The starting design was a 125-residue nanobody modelled against a largely helical site on SCY1-like protein 2 from Geodia barretti.

Target sequence: MLDALDKHIVHDHILPLLQQIPSRAPGVLMAILGIYHAVMKNKKIGMDKVLLATRILPFVVPLSVEPTLNVAQFKQFMVVIRDMLQSVETEQLTQLEQLSQMEEQTRSGVVFPPFPH

Starting nanobody: QVQLQESGGGLVQPGGSLRLSCAASGLTFSINDMGWFRQAPGKEREFVAMISRKSGSTDYADSVKGRFTISRDNGKNTVYLQMDSLKPEDTAVYYCAALRLWLTAAGGINLRLSWGQGTQVTVSS

The predicted pose of the binder on its target:
């Protein structure tokens, strides 16, 4: 089902609707978590580091400590949260390493500074 | 279930206008957003416009911004797409869509995207 949906619809309509659900029942929390994880893993849709770091993780992390979760549910929350953090880390490190290489080339006097400064 | 009935398609010359309508019926309590997608021959279905049923917030594909306007009937289950300055590349079957979200008694979430049957819009030079 997710593969048939436009990335714009998922990111800008579906994901915000999930955050507006007022229930904190454990079943609802696990369903929200499952949808976020499925979107992140979907090759056509995915989630970039900015979406994960600024919109998704700040919502999901507090939910992981809801007192109504059982041990298995909490462990599943932590599995997904760690996977999200790893995705952010990988993408951020790649970008910072690329910027560091560009700065070394600029200091060596080989090329112009990056244009969008 | 939710049923979506489109109307208003047709043949129009470039630069012309059309107004599409979509009426929702059935279990409409679950509808959160309604809008329009289109599919040209040989292409994938693409997003056109969407409006939040509760807030009235609108969203448009870049290709139609400034030319198309989505609106809704307050308190009713009808949305409209006013299409101005039509171009040959707007030729497609236009589908009404309803993004539905509701909670189950079992504590889960139902998330569904419902579709109409489509209405043909043809912009011929």
């Amino acid at each position: 089902m997710l593969d048939a949906l436009d990335k714009h619809i998922v990111h800008d309509h579906i994901l915000p609707l999930l955050q507006q659900i007022p229930s904190r029942a454990p079943g609802v929390l696990m369903a929200i978590l499952g949808i976020y994880h499925a979107v992140m893993k979907n090759k056509k849709i995915g989630m970039d580091k900015v979406l994960l770091a600024t919109r998704i993780l700040p919502f999901v992390v507090p939910l992981s400590v809801e007192p109504t979760l059982n041990v298995a549910q909490f462990k599943q929350f932590m599995v997904v949260i760690r996977d999200m953090l790893q995705s952010v880390e990988t993408e951020q490190l790649t970008q910072l390493e690329q910027l560091s290489q560009m700065e070394e080339q600029t200091r060596s006097g080989v090329v112009f500074p990056p244009f969008p400064h | 279930q939710v049923q979506l009935q489109e109307s208003g398609g047709g043949l129009v010359q470039p630069g012309g206008s059309l107004r599409l309508s979509c009426a929702a019926s059935g279990l409409t309590f679950s509808i959160n957003d309604m809008g329009w997608f289109r599919q040209a021959p040989g292409k994938e279905r693409e997003f056109v416009a969407m409006i939040s049923r509760k807030s009235g917030s609108t969203d448009y594909a870049d290709s139609v911004k400034g030319r198309f306007t989505i609106s809704r009937d307050n308190g009713k289950n009808t949305v409209y797409l006013q299409m101005d300055s039509l171009k040959p590349e707007d030729t497609a079957v236009y589908y009404c869509a309803a993004l539905r979200l509701w909670l189950t008694a079992a504590g889960g979430i139902n998330l569904r995207l419902s579709w109409g049957q489509g209405t043909q819009v043809t912009v011929s030079s």

Residues are numbered sequentially along each chain, without an antibody scheme. All structures were computed, and every statement about binding rests on a prediction, not a measurement.

The binder's CDR3 laid L99, L101, L103, I109, L111 and L113 across a hydrophobic surface formed by target L5, I14, L17, I21, V28, A31 and I32, and G107 made a backbone hydrogen bond with target V28. In CDR1, N32 touched target L17 and D33 hydrogen-bonded to target H13. In CDR2, M50 rested on target I9 and H13, while D59 hydrogen-bonded to target H8 and H13, close to the like-charged target D12. Framework residues F37 and F47 covered target I9. Each mutant was built on, and compared with, the template, meaning the best design up to that point.

The first mutant, N32I with L101Y, weakened the modelled interaction. Both new side chains kept their predecessors' partners, target L17 for position 32 and target L17 and I21 for position 101. However, binder L99 lost target L17 and binder L111 lost target I14, suggesting that the new residues disturbed neighbouring packing.

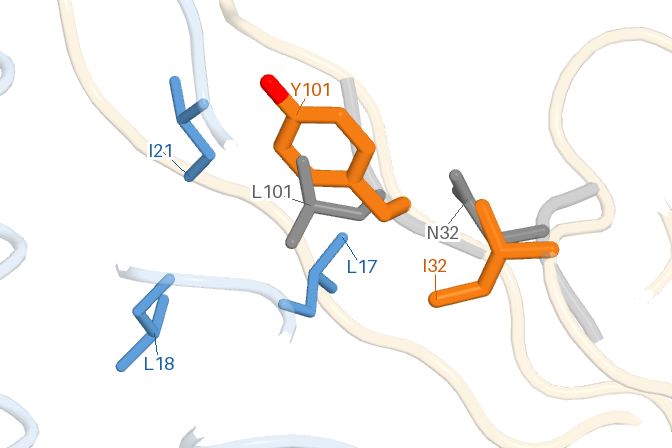
L101Y and N32I near target L17, L18 and I21, with old side chains in gray, new ones in orange and target residues in blue. Only one of the repeated predictions is pictured each time, with dashes for its possible hydrogen bonds; the text follows the consensus of the predictions, so the two can differ.

With N32S, L101I and L103R, the modelled interaction became far weaker, and the binder could not be placed reliably. L103 had lain against target I21 and V28, a nonpolar patch that probably suits arginine poorly, although the two substitutions beside target L17 may also have contributed.

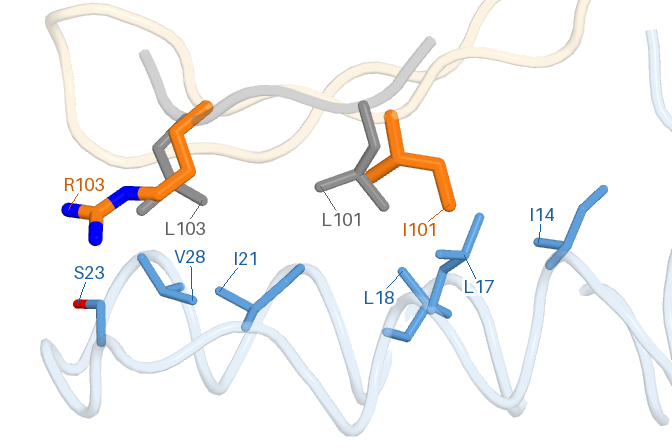
L101I and L103R with target I14, L17, L18, I21, S23 and V28.

L99Y, L101F and L111M together also gave a much weaker modelled interaction. The three leucines had covered target H13, I14, L17 and I21, and no dependable binding mode emerged without them. The replacements were still largely hydrophobic, so shape was a likelier problem than polarity.

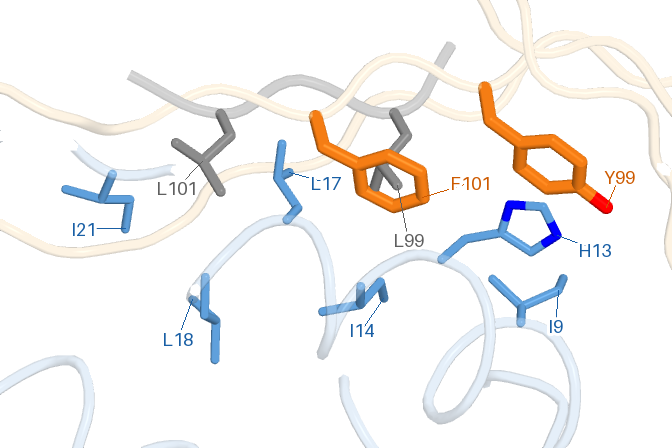
L101F and L99Y beside target I9, H13, I14, L17, L18 and I21.

Combining N32D, D59K and L99V weakened the modelled interaction sharply and left the binder's position uncertain. Lysine at 59 might have complemented target D12, but it removed the carboxylate that bonded to target H8 and H13. The other two substitutions added a charge and shortened a side chain near target L17, so no single cause could be assigned.

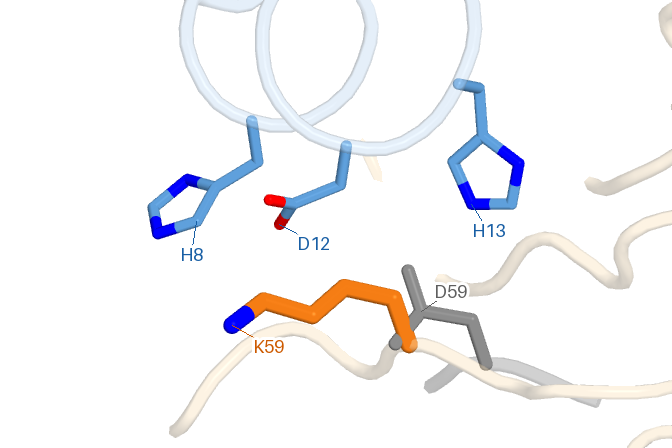
D59K with target H8, D12 and H13.

The mutant carrying D33K, L99I and L113I strengthened the modelled interaction. K33 kept the hydrogen bond to target H13 and also lay against H13 and L17, plausibly using the hydrocarbon stretch that aspartate lacks. I99 retained only target I14 of its three former partners, and I113 stayed on target L5. Binder M50 lost target I9, while binder D59 was no longer close to target D12, which may have eased repulsion. The contributions could not be separated, and all three substitutions entered the template.

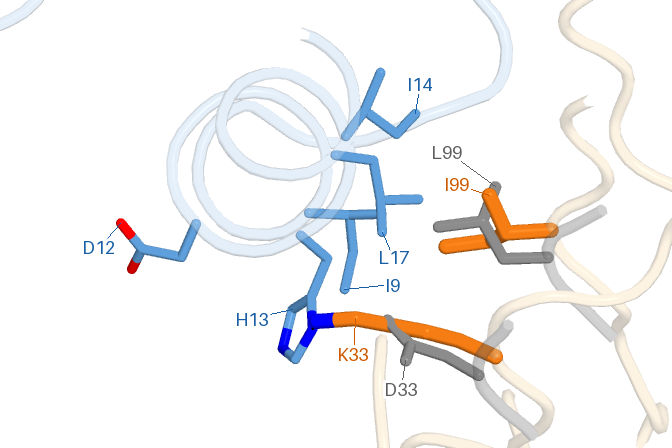
L99I and D33K among target I9, D12, H13, I14 and L17.

On this template, I99V with L111A made the modelled interaction far weaker. I99 had contacted target I14, and L111 had contacted target I14 and I35. No reliable complex was obtained, perhaps because shortening both side chains left I14 poorly covered.

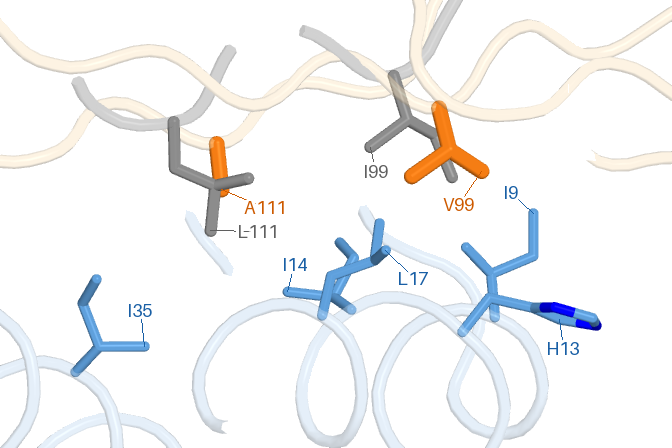
I99V and L111A with target I9, H13, I14, L17 and I35.

The modelled interaction was likewise much weaker for D59N, I99T and I113P, with no well-defined placement. Asparagine removed the charge facing target H8 and H13, threonine brought a hydroxyl toward target I14, and proline constrained the backbone where isoleucine had met target L5. Any of these could have been responsible.

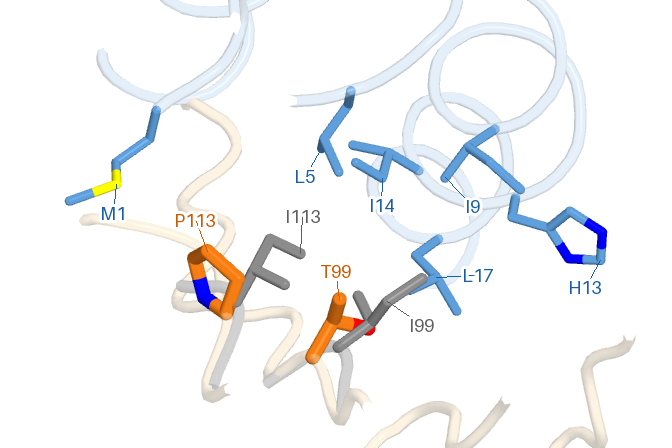
I99T and I113P, laid onto the template's pose, with target M1, L5, I9, H13, I14 and L17.

I99V, L103D and I113L produced a large weakening of the modelled interaction. V99 only grazed target I14 and L17, and D103 lost even the light contact that leucine had made with target I21, S23 and V28. L113 still reached target L5, so the smaller residue at 99 and the charge at 103 were the likelier causes.

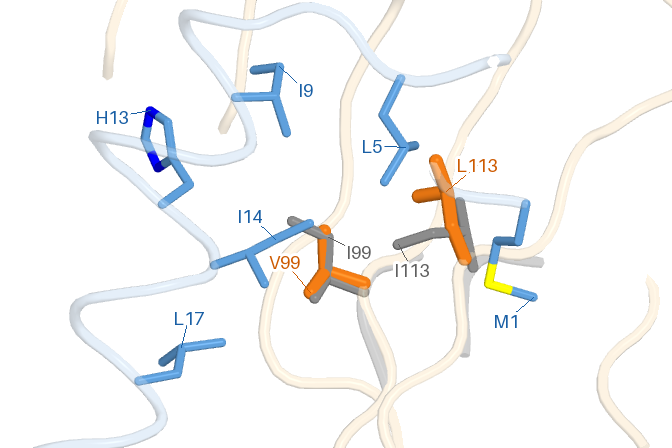
I113L and I99V near target M1, L5, I9, H13, I14 and L17.

Pairing I99E with L101A left the modelled interaction far weaker and the binding mode unresolved. Glutamate put a charge where isoleucine had met target I14, and alanine was presumably too short to span target L17 and I21 as leucine had.

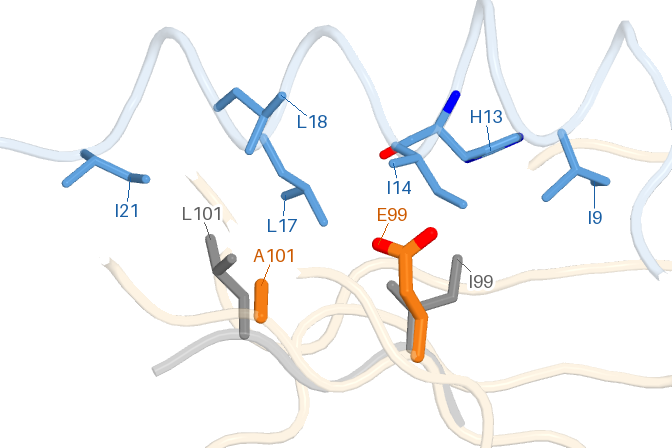
I99E and L101A, superimposed on the template's pose, with target I9, H13, I14, L17, L18 and I21.

For I99T, G108L and I113T, the modelled interaction again weakened greatly, and the binder found no dependable position. The threonines replaced hydrophobic contacts to target I14 and L5 with smaller, more polar groups. G108 had only brushed target G27 and V28, but its flexibility may have mattered to the loop.

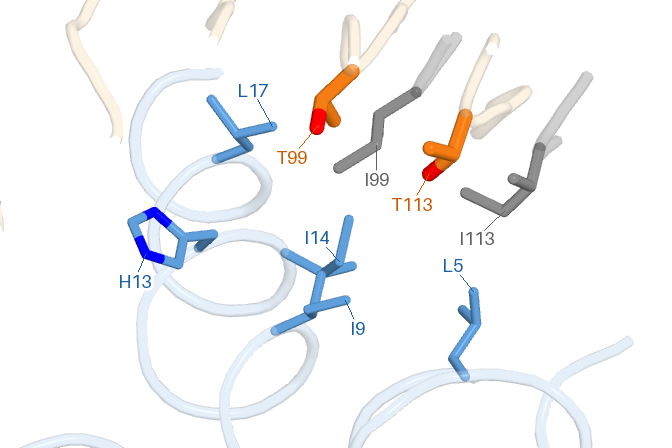
I99T and I113T with target L5, I9, H13, I14 and L17.

M50L with L101R gave a weaker modelled interaction. L50 remained on target H13, and R101 kept target L17 and I21 while adding a hydrogen bond to the L17 backbone. Binder L103 gained target I21 and binder I109 exchanged target V28 for L18, but binder K33 lost target L17. The extra hydrogen bond apparently did not offset this rearrangement or the cost of a charge on a nonpolar surface.

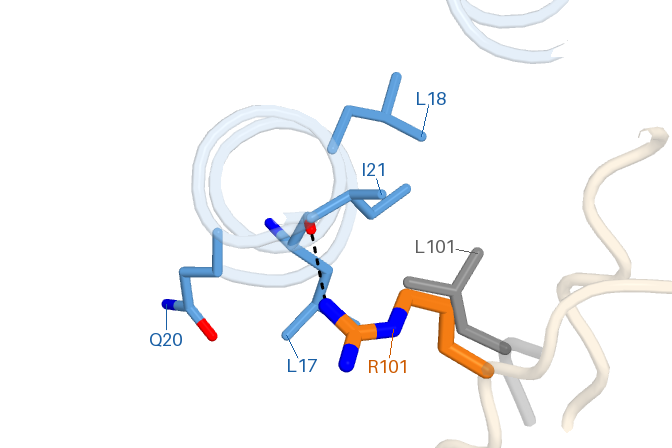
L101R beside target L17, L18, Q20 and I21.

Introducing I109M and I113F made the modelled interaction stronger. M109 kept target I21, V28 and A31 but gave up I35. F113 held target L5 and reached M1 as well, and binder L103 settled against target S23. The larger ring may have extended the hydrophobic interface, although its effect was not isolated from that of methionine. Both substitutions were carried into the template.

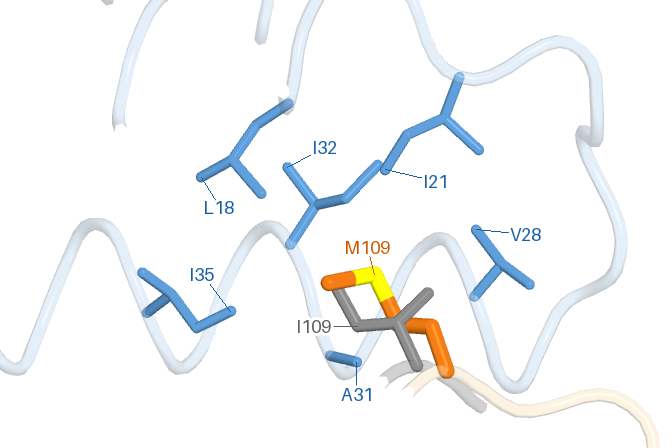
I109M with target L18, I21, V28, A31, I32 and I35.

After L101M, G107E and G108Y, the modelled interaction was far weaker. M101 preserved the contacts with target L17 and I21, but E107 touched target A25 in place of the backbone hydrogen bond to V28, and Y108 found no stable partner. Binder M109 shifted from target V28 toward L18 and I35, and binder L103 left target S23. Replacing both glycines probably reshaped the loop over V28.

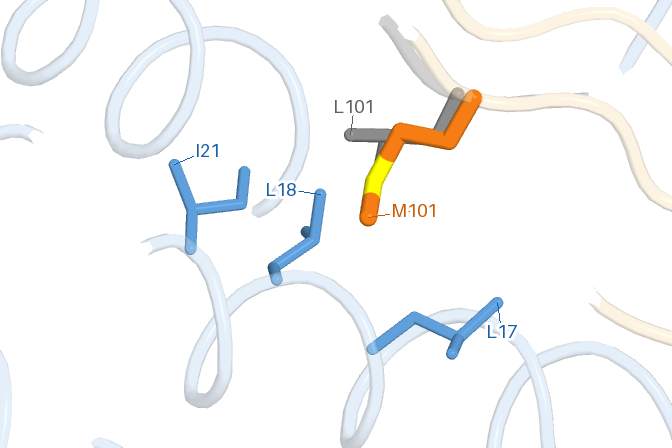
L101M near target L17, L18 and I21.

D59L and L101D weakened the modelled interaction severely, leaving no trustworthy placement. Leucine could not supply the side-chain hydrogen bonds to target H8 and H13, while aspartate brought a charge to target L17 and I21. Both sites thus seemed chemically mismatched.

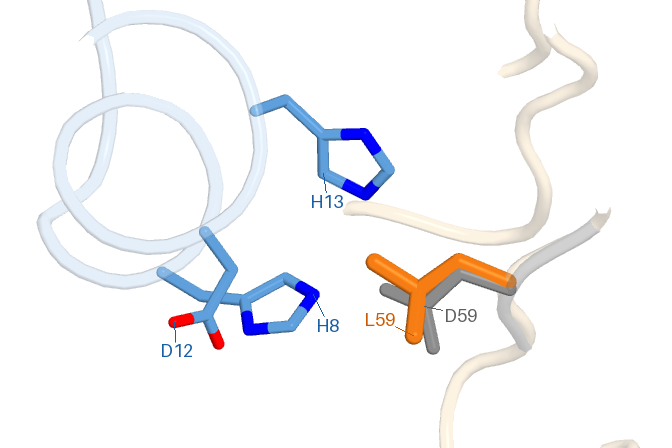
D59L, laid onto the template's pose, with target H8, D12 and H13.

L101Q with L103K also resulted in a much weaker modelled interaction and an uncertain complex. The leucines had covered target L17, I21, S23 and V28, a mostly nonpolar stretch that probably offered an amide and an amine little in return for shedding water.

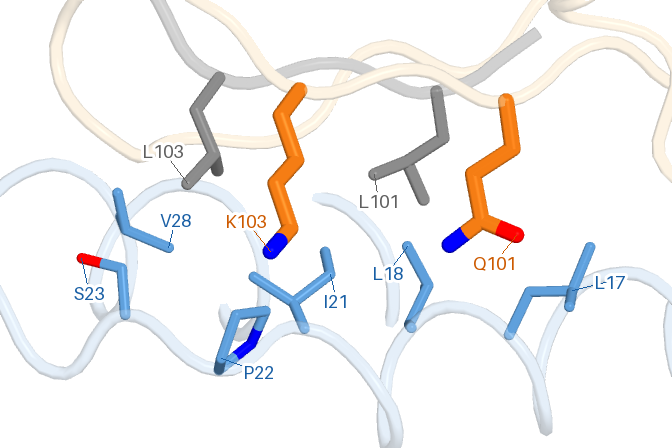
L101Q and L103K with target L17, L18, I21, P22, S23 and V28.

The best design overall carried D33K, L99I, I109M and L113F relative to the start, with position 113 passing through isoleucine. Its modelled interaction was far stronger than that of the starting nanobody, although the predicted interface was only moderately confident.

Final nanobody: QVQLQESGGGLVQPGGSLRLSCAASGLTFSINKMGWFRQAPGKEREFVAMISRKSGSTDYADSVKGRFTISRDNGKNTVYLQMDSLKPEDTAVYYCAAIRLWLTAAGGMNLRFSWGQGTQVTVSS

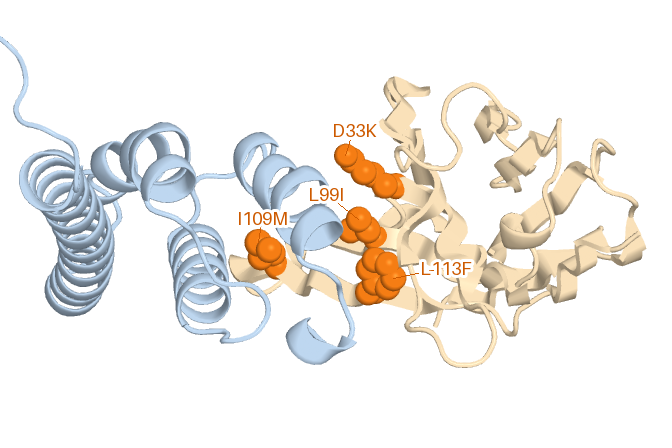
The whole final complex, with the target in pale blue, the binder in pale orange and the side chains that differ from the start as orange spheres.

The predictions favored a hydrophobic CDR3 of closely matched shape: I99 on target I14, L101 on target L17 and I21, L103 on target S23 and V28, M109 on target I21, V28 and A31, L111 on target M1, I14 and I35, and F113 on target M1 and L5. They also favored keeping glycines 107 and 108, with the backbone bond to target V28. At the target's histidines, the preferred binder residues were hydrogen-bond partners, D59 for H8 and H13 and the long K33 for H13. Binder N32 on target L17, M50 on target H13, and the untested F37 and F47 on target I9 completed the interface.

The predictions argued against charge at binder positions 99, 101 and 103, smaller side chains at 99 and 111, threonine or proline at 113, and loss of D59. Every mutant that replaced L101 had a weaker modelled interaction, even when the replacement was hydrophobic. Because all substitutions were made in combination, these preferences remain inferences from groups of changes.